Scientist: The target is a bacterial TfoX N-terminal domain-containing protein: MGHQDFAAIVLDRLLPLGEVGARAMFGCRGLYCDGTFFGIVQGERLYLKTDPATRPAYERRGMGPFRPNARQTIASFYEVPADVLTRDDELLAWAHAAVAAQRRLKAAGHRRARQSRPGEVDAER

The starting binder is a nanobody: QVQLVESGGGLVQAEGSLRLSCLVSGDILDVYLVGWYRQAPGKQREFVARIISDDSTKYADSVRGRFTISKDNSKKTLYLQMGSLQPEDTAVYYCRLIDPTTYWGQGTQVTVSS

The structures, and the verdict on whether each mutation helps or harms binding, are computed rather than measured.

What does Y32T/L33M do in the binder's CDR1 loop?

Colleague: The starting design cannot be placed reliably on the target, so neither old residue has known contacts. The predicted effect is negative. The mutant trades an aromatic ring for a small polar group and a branched side chain for a flexible one, but its placement is also uncertain, so contacts offer no explanation.

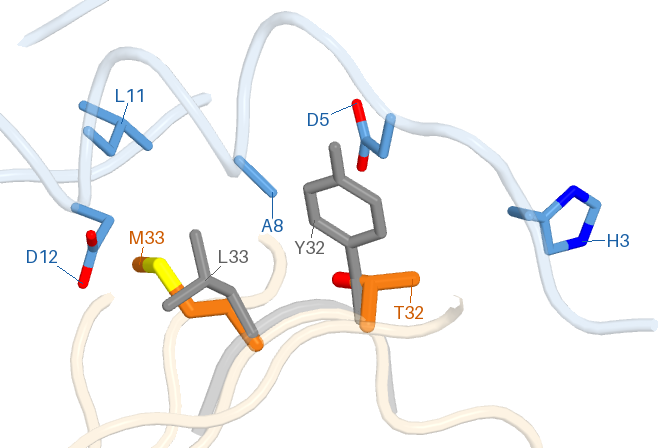
Y32T/L33M with target H3, D5, A8, L11 and D12, the superimposed old side chains in gray, the new ones in orange and target residues in blue. Throughout, dashed lines are the polar contacts of just the one model drawn; the discussion ignores those that don't recur across predictions.

Scientist: What about Y32L/I98L, which also reaches into CDR3?

Colleague: No partners can be assigned to binder Y32 or I98 in the starting design. This mutant is inferior by the score. Both positions stay hydrophobic, with different shapes, but without a dependable complex or separate mutants I cannot say which change matters.

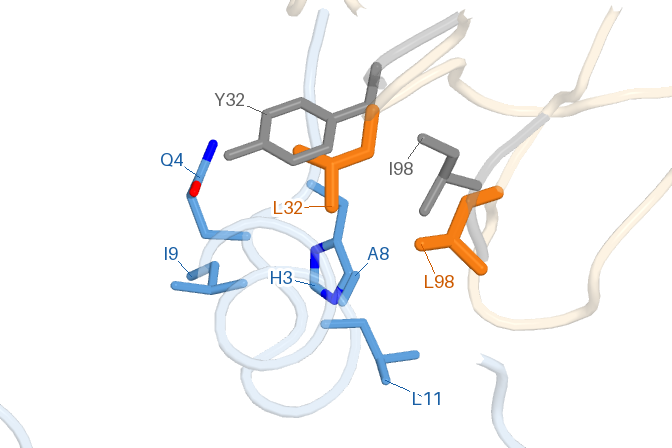
Y32L/I98L in overlay, with target H3, Q4, A8, I9 and L11.

Scientist: And P100A/T101G, both in CDR3?

Colleague: What the proline and threonine touch is unresolved, and replacing them is computed to be unfavorable. Alanine and glycine allow more backbone motion, which might make the loop costlier to order, though there is no trustworthy complex to support that.

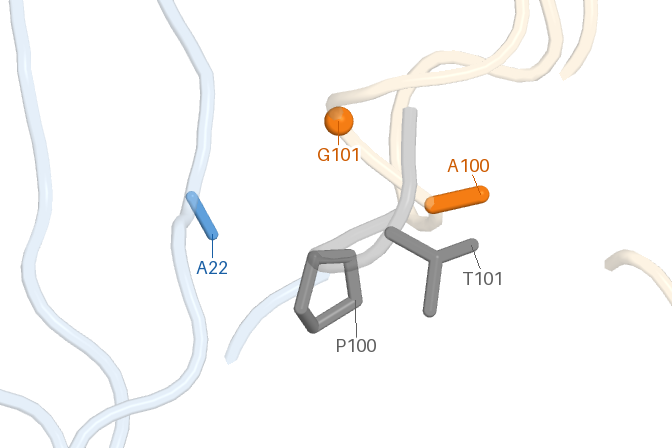
P100A/T101G in overlay, with target A22.

Scientist: Suppose the proline alone changes, as P100N.

Colleague: Again the proline has no defined partner, and the predicted effect is negative. Asparagine is polar and lacks the ring that restrains the backbone. Either difference could matter, since the mutant's position on the target is unsettled.

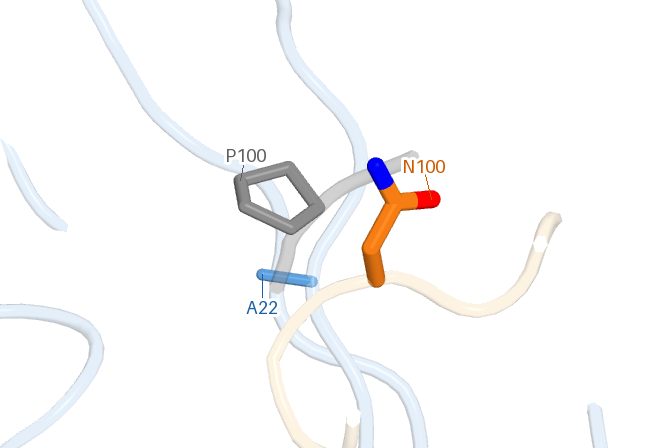
P100N in overlay, with target A22.

Scientist: How does L33W/K58Y fare?

Colleague: Binder L33 in CDR1 and K58 in CDR2 have no contacts I can trust here. The pair is inferior by the score to the starting design. It adds two large aromatic groups and removes a positive charge without producing a clear binding mode, and those effects cannot be separated.

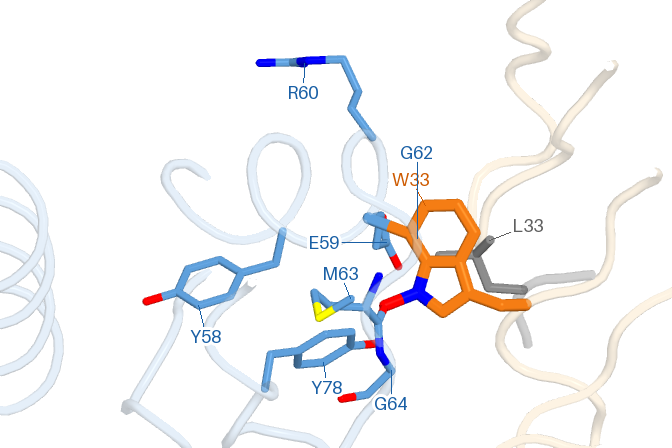
L33W in overlay, with target Y58, E59, R60, M63 and Y78.

Scientist: What happens with R50Y in CDR2?

Colleague: The arginine's partners are undetermined in the starting design, and the mutation is computed to be unfavorable. Tyrosine keeps some bulk but gives up the charge. That loss may be the cost, although the new ring cannot be located reliably against the target.

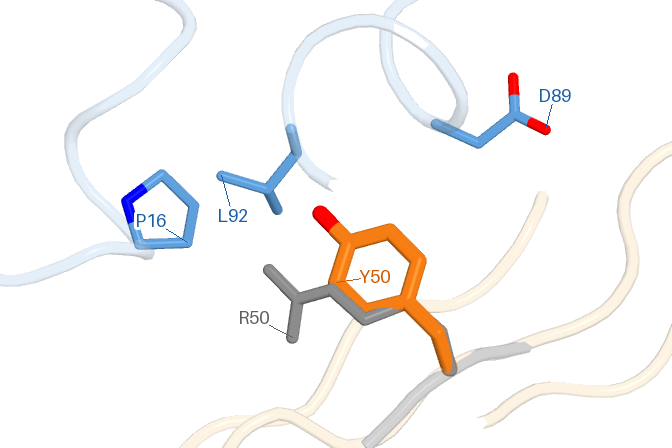
R50Y in overlay, with target P16, D89 and L92.

Scientist: And leucine at that position, as part of L33P/R50L?

Colleague: Neither original residue has established contacts, and the predicted effect is negative. The docking remains doubtful. Proline removes a backbone hydrogen-bond donor and leucine removes a charge, so either could be responsible.

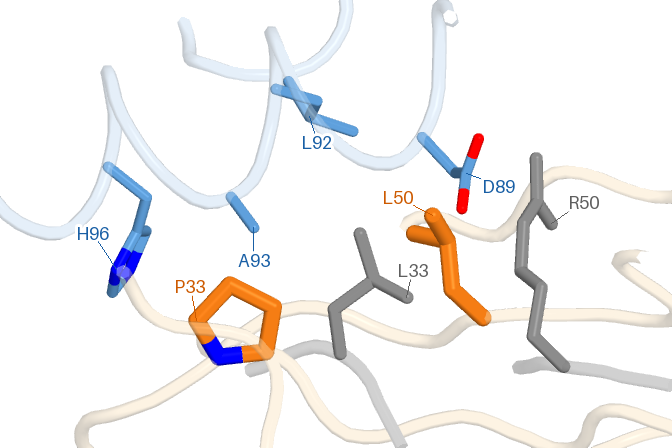
L33P/R50L with target D89, L92, A93 and H96.

Scientist: What does Y32N do by itself?

Colleague: The tyrosine's surroundings on the target are still unknown. The mutant is inferior by the score and has no convincing placement. Threonine, leucine and asparagine all lack the aromatic ring, which suggests the ring is useful, though only this mutant isolates the position.

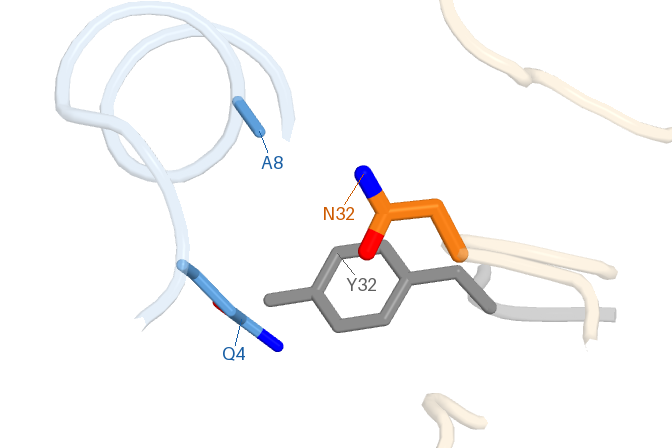
Y32N in overlay, with target Q4 and A8.

Scientist: How about an aromatic residue in CDR3, with P100Y?

Colleague: There are no reliable proline contacts to compare against, and the change is computed to be unfavorable. The complex stays ill-defined. Small, polar and aromatic replacements have all appeared in poorer mutants, so proline's particular shape may count.

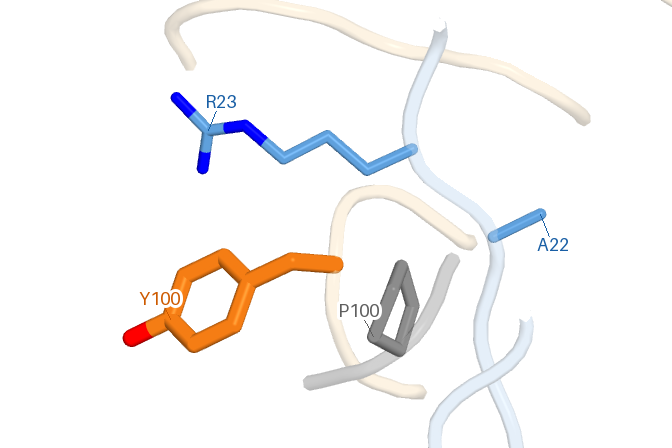
P100Y in overlay, with target A22 and R23.

Scientist: What about L29T in CDR1?

Colleague: Binder L29 likewise has no assignable contacts. The predicted effect is large and positive, and this mutant becomes the working design. The nanobody now sits in a well-defined way against a helical surface of the target. Yet its T29 makes no consistent contact there, so direct interactions do not explain the gain. Perhaps a smaller, more polar residue changes the conformation CDR1 prefers.

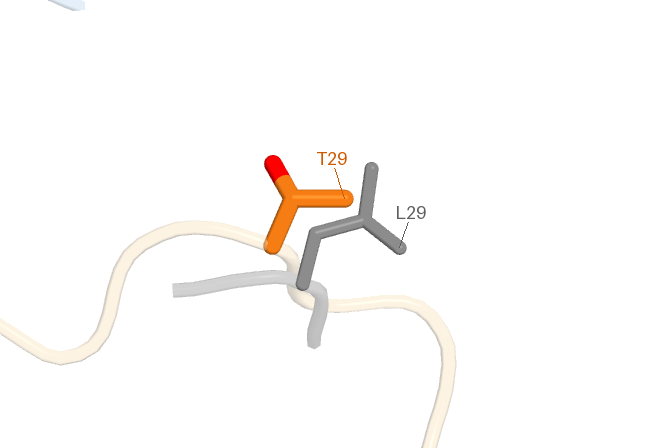
L29T, with no target residue near enough to be drawn.

Scientist: With L29T in place, what does P100D do?

Colleague: Binder P100 nestles against target T54, A57, W94 and A97. The mutant is far inferior by the score, and the defined binding mode disappears. That patch is largely nonpolar, so it probably suits a compact, rigid ring much better than a carboxylate that must shed water. This agrees with the earlier replacements of the proline.

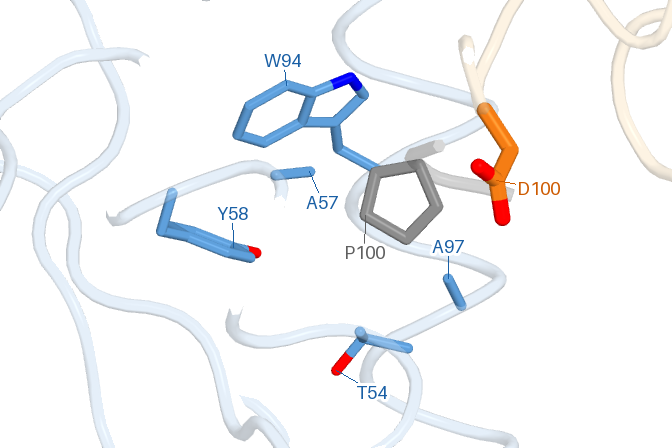
P100D in overlay, with target T54, A57, Y58, W94 and A97.

Scientist: And I52T in CDR2?

Colleague: Binder I52 only grazes target P16. The mutation is computed to be strongly unfavorable, leaving the nanobody without a reliable position. So slight a contact hardly explains so large a loss. The isoleucine may instead support the shape of the binder's own loops.

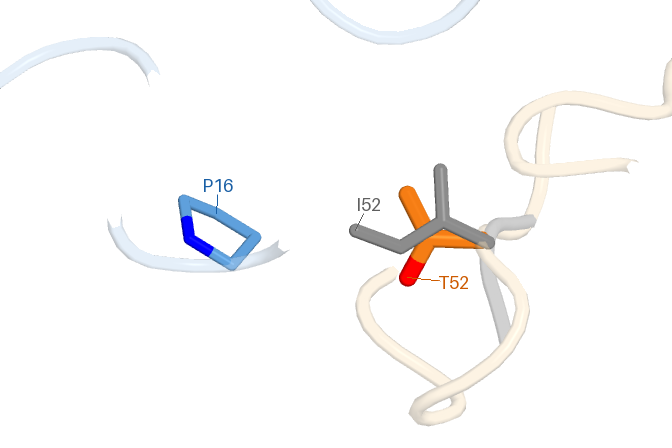
I52T in overlay, with target P16.

Scientist: What comes of T101D in CDR3?

Colleague: Binder T101 forms a hydrogen bond with target R60. The mutant is superior by the score, so the working design becomes L29T/T101D. The aspartate makes a salt bridge with target R60 and rests against target A57, while binder P100 loses its contact with target A97. The charge pairing plausibly outweighs that loss. Compare the aspartate tried one position earlier, where the surroundings are mostly nonpolar: here it has a positive partner.

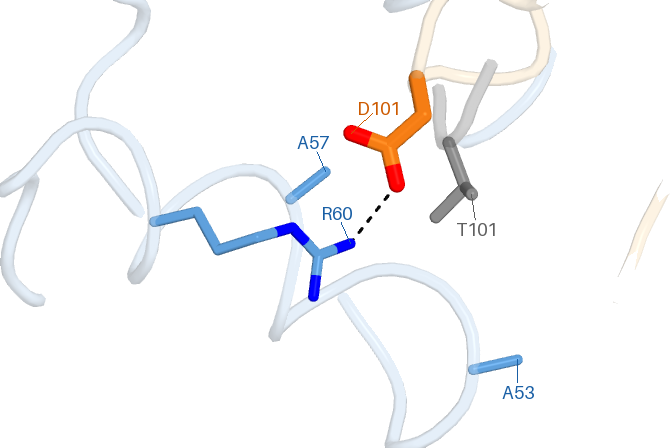
T101D with target A53, A57 and R60.

Scientist: How does I98E compare with that design?

Colleague: Binder I98 lies against target E90 and A93. The predicted effect is strongly negative, and no credible arrangement remains. Glutamate would bring a negative charge next to target E90 while removing hydrophobic packing, and both probably hurt.

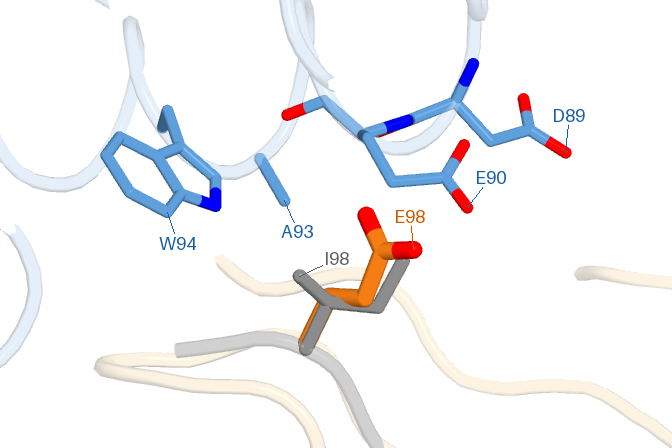
I98E in overlay, with target D89, E90, A93 and W94.

Scientist: What about K58N in CDR2?

Colleague: Binder K58 makes a salt bridge with target D89. This mutant is far inferior by the score and cannot be positioned with confidence. Asparagine is shorter and neutral, so the likely cause is the loss of a positive charge able to reach that acidic residue.

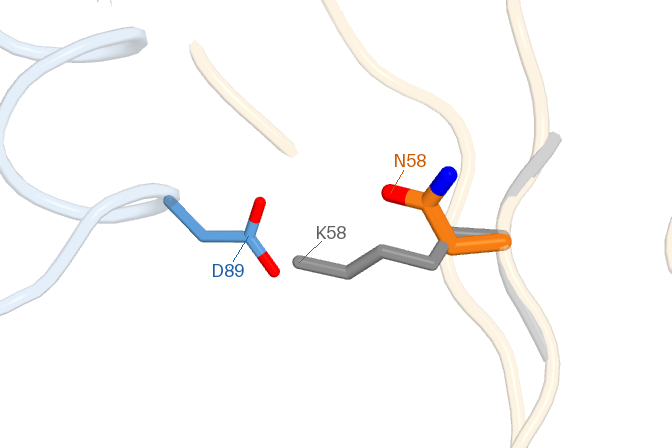
K58N in overlay, with target D89.

Scientist: And I98V?

Colleague: The isoleucine, as before, contacts target E90 and A93. Valine is computed to be highly unfavorable, and the placement becomes uncertain. It is still hydrophobic and branched, just one carbon smaller. Taken with I98E, this suggests that charge repulsion is not the whole story and that the site needs isoleucine's reach and shape.

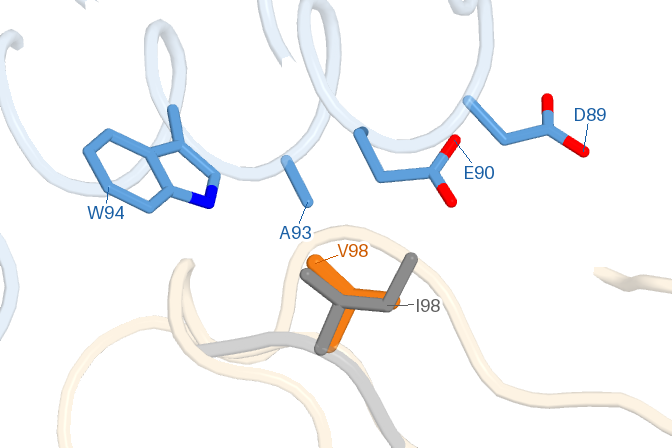
I98V in overlay, with target D89, E90, A93 and W94.

Scientist: What does Y32W/D99E do across CDR1 and CDR3?

Colleague: Binder Y32 presses against target L92, A93 and H96, while binder D99 just brushes target A97. The predicted effect is large and negative, with no dependable new contacts. Both side chains grow, so crowding is a reasonable guess, but neither mutation can be blamed individually.

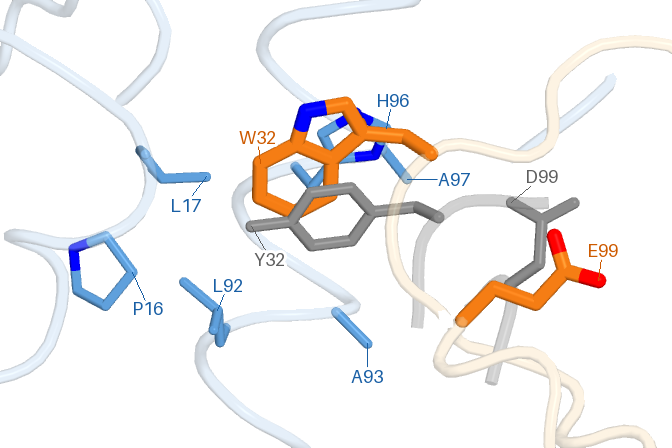
Y32W/D99E with target P16, L17, L92, A93, H96 and A97.

Scientist: How about D55G/D99S, in CDR2 and CDR3?

Colleague: Binder D55 has no persistent contact, and D99 has only its light touch on target A97. The pair is computed to be favorable, and both mutations join the working design. Neither new residue contacts the target steadily. The differences appear in CDR1: binder T29 gains packing and a backbone hydrogen bond with target R104, binder D30 gains a hydrogen bond to target H96, and binder Y32 loses contact with target A93. The smaller residues may let the loops settle differently, or shedding two negative charges may help near an acidic surface. The credit cannot be divided between them.

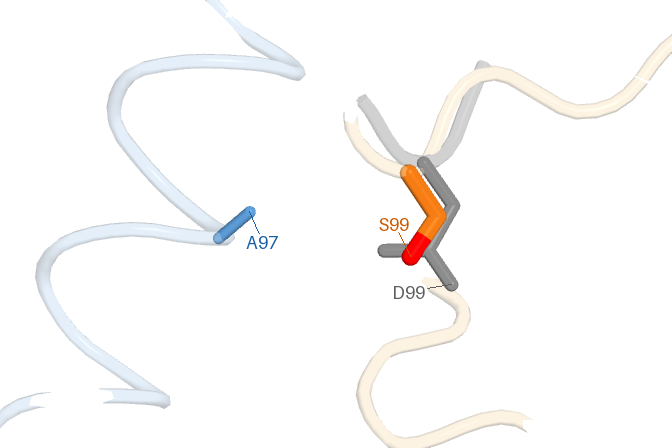
D99S with target A97.

Scientist: And R50N/I52R in CDR2?

Colleague: Binder R50 lies along target D89 and forms a salt bridge with it, and binder I52 makes marginal contact with target P16. The mutant is far inferior by the score, with no clear binding mode. An arginine at position 52 apparently cannot stand in for the one at 50. However, I52T is costly alone, so losing the isoleucine may contribute too.

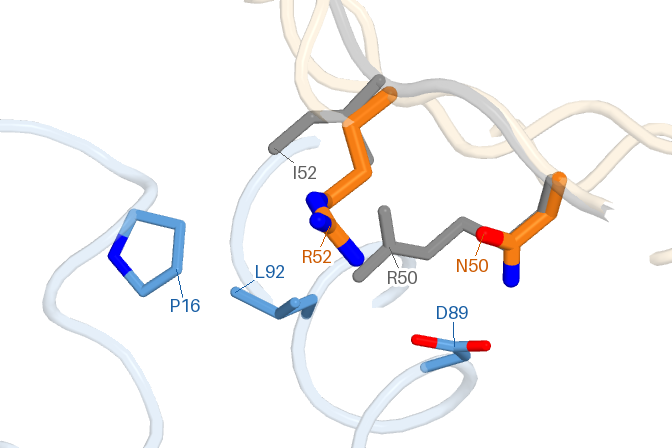
R50N/I52R in overlay, with target P16, D89 and L92.

Scientist: Which design is best overall?

Colleague: It is L29T/D55G/D99S/T101D, which is far superior to the start by the score and has a confidently predicted interface: QVQLVESGGGLVQAEGSLRLSCLVSGDITDVYLVGWYRQAPGKQREFVARIISDGSTKYADSVRGRFTISKDNSKKTLYLQMGSLQPEDTAVYYCRLISPDTYWGQGTQVTVSS

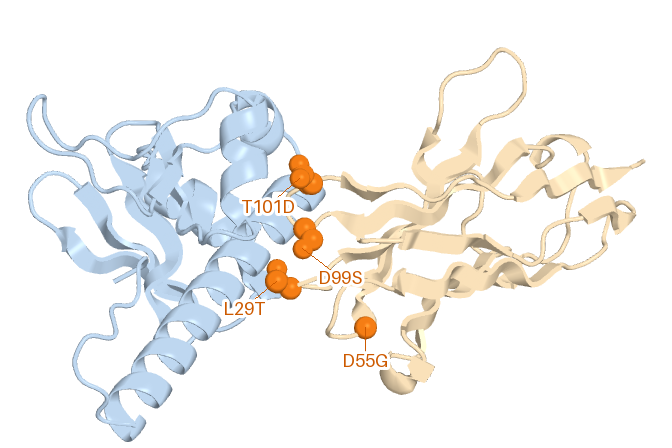
The whole final complex, with the target in pale blue, the binder in pale orange and the side chains that differ from the start as orange spheres.

Scientist: So what does this target want from a binder?

Colleague: The predictions favor closely fitted nonpolar side chains on its helices, flanked by matched charges. Binder I98 covers target E90 and A93. Binder P100 fits against target T54, A57 and W94, with a backbone hydrogen bond to that tryptophan. The binder's aromatic Y32 meets target L17, L92 and H96, and its L33 meets target D89 and A93.

The acidic part of the site appears to want long, positive side chains: binder R50 and K58 pair with target D89, and binder R96 with target E90. Target R60 favors an acid, supplied by binder D101. In CDR1, threonine is preferred to leucine at position 29, where it ends up against target A53 and R104. Beside it, binder D30 hydrogen-bonds to target H96 and the backbone of target A97. Binder D30 and R96 are never mutated, so their value is inferred from contacts alone. Small, neutral residues at binder positions 55 and 99 are favored as a pair.

The predictions argue against removing the binder's positive charges at 50 or 58, putting acids at 98 or 100, and replacing Y32 or P100. They also favor keeping both I52 and I98, since a residue with little target contact can still matter, and even one lost carbon can carry a large computed cost.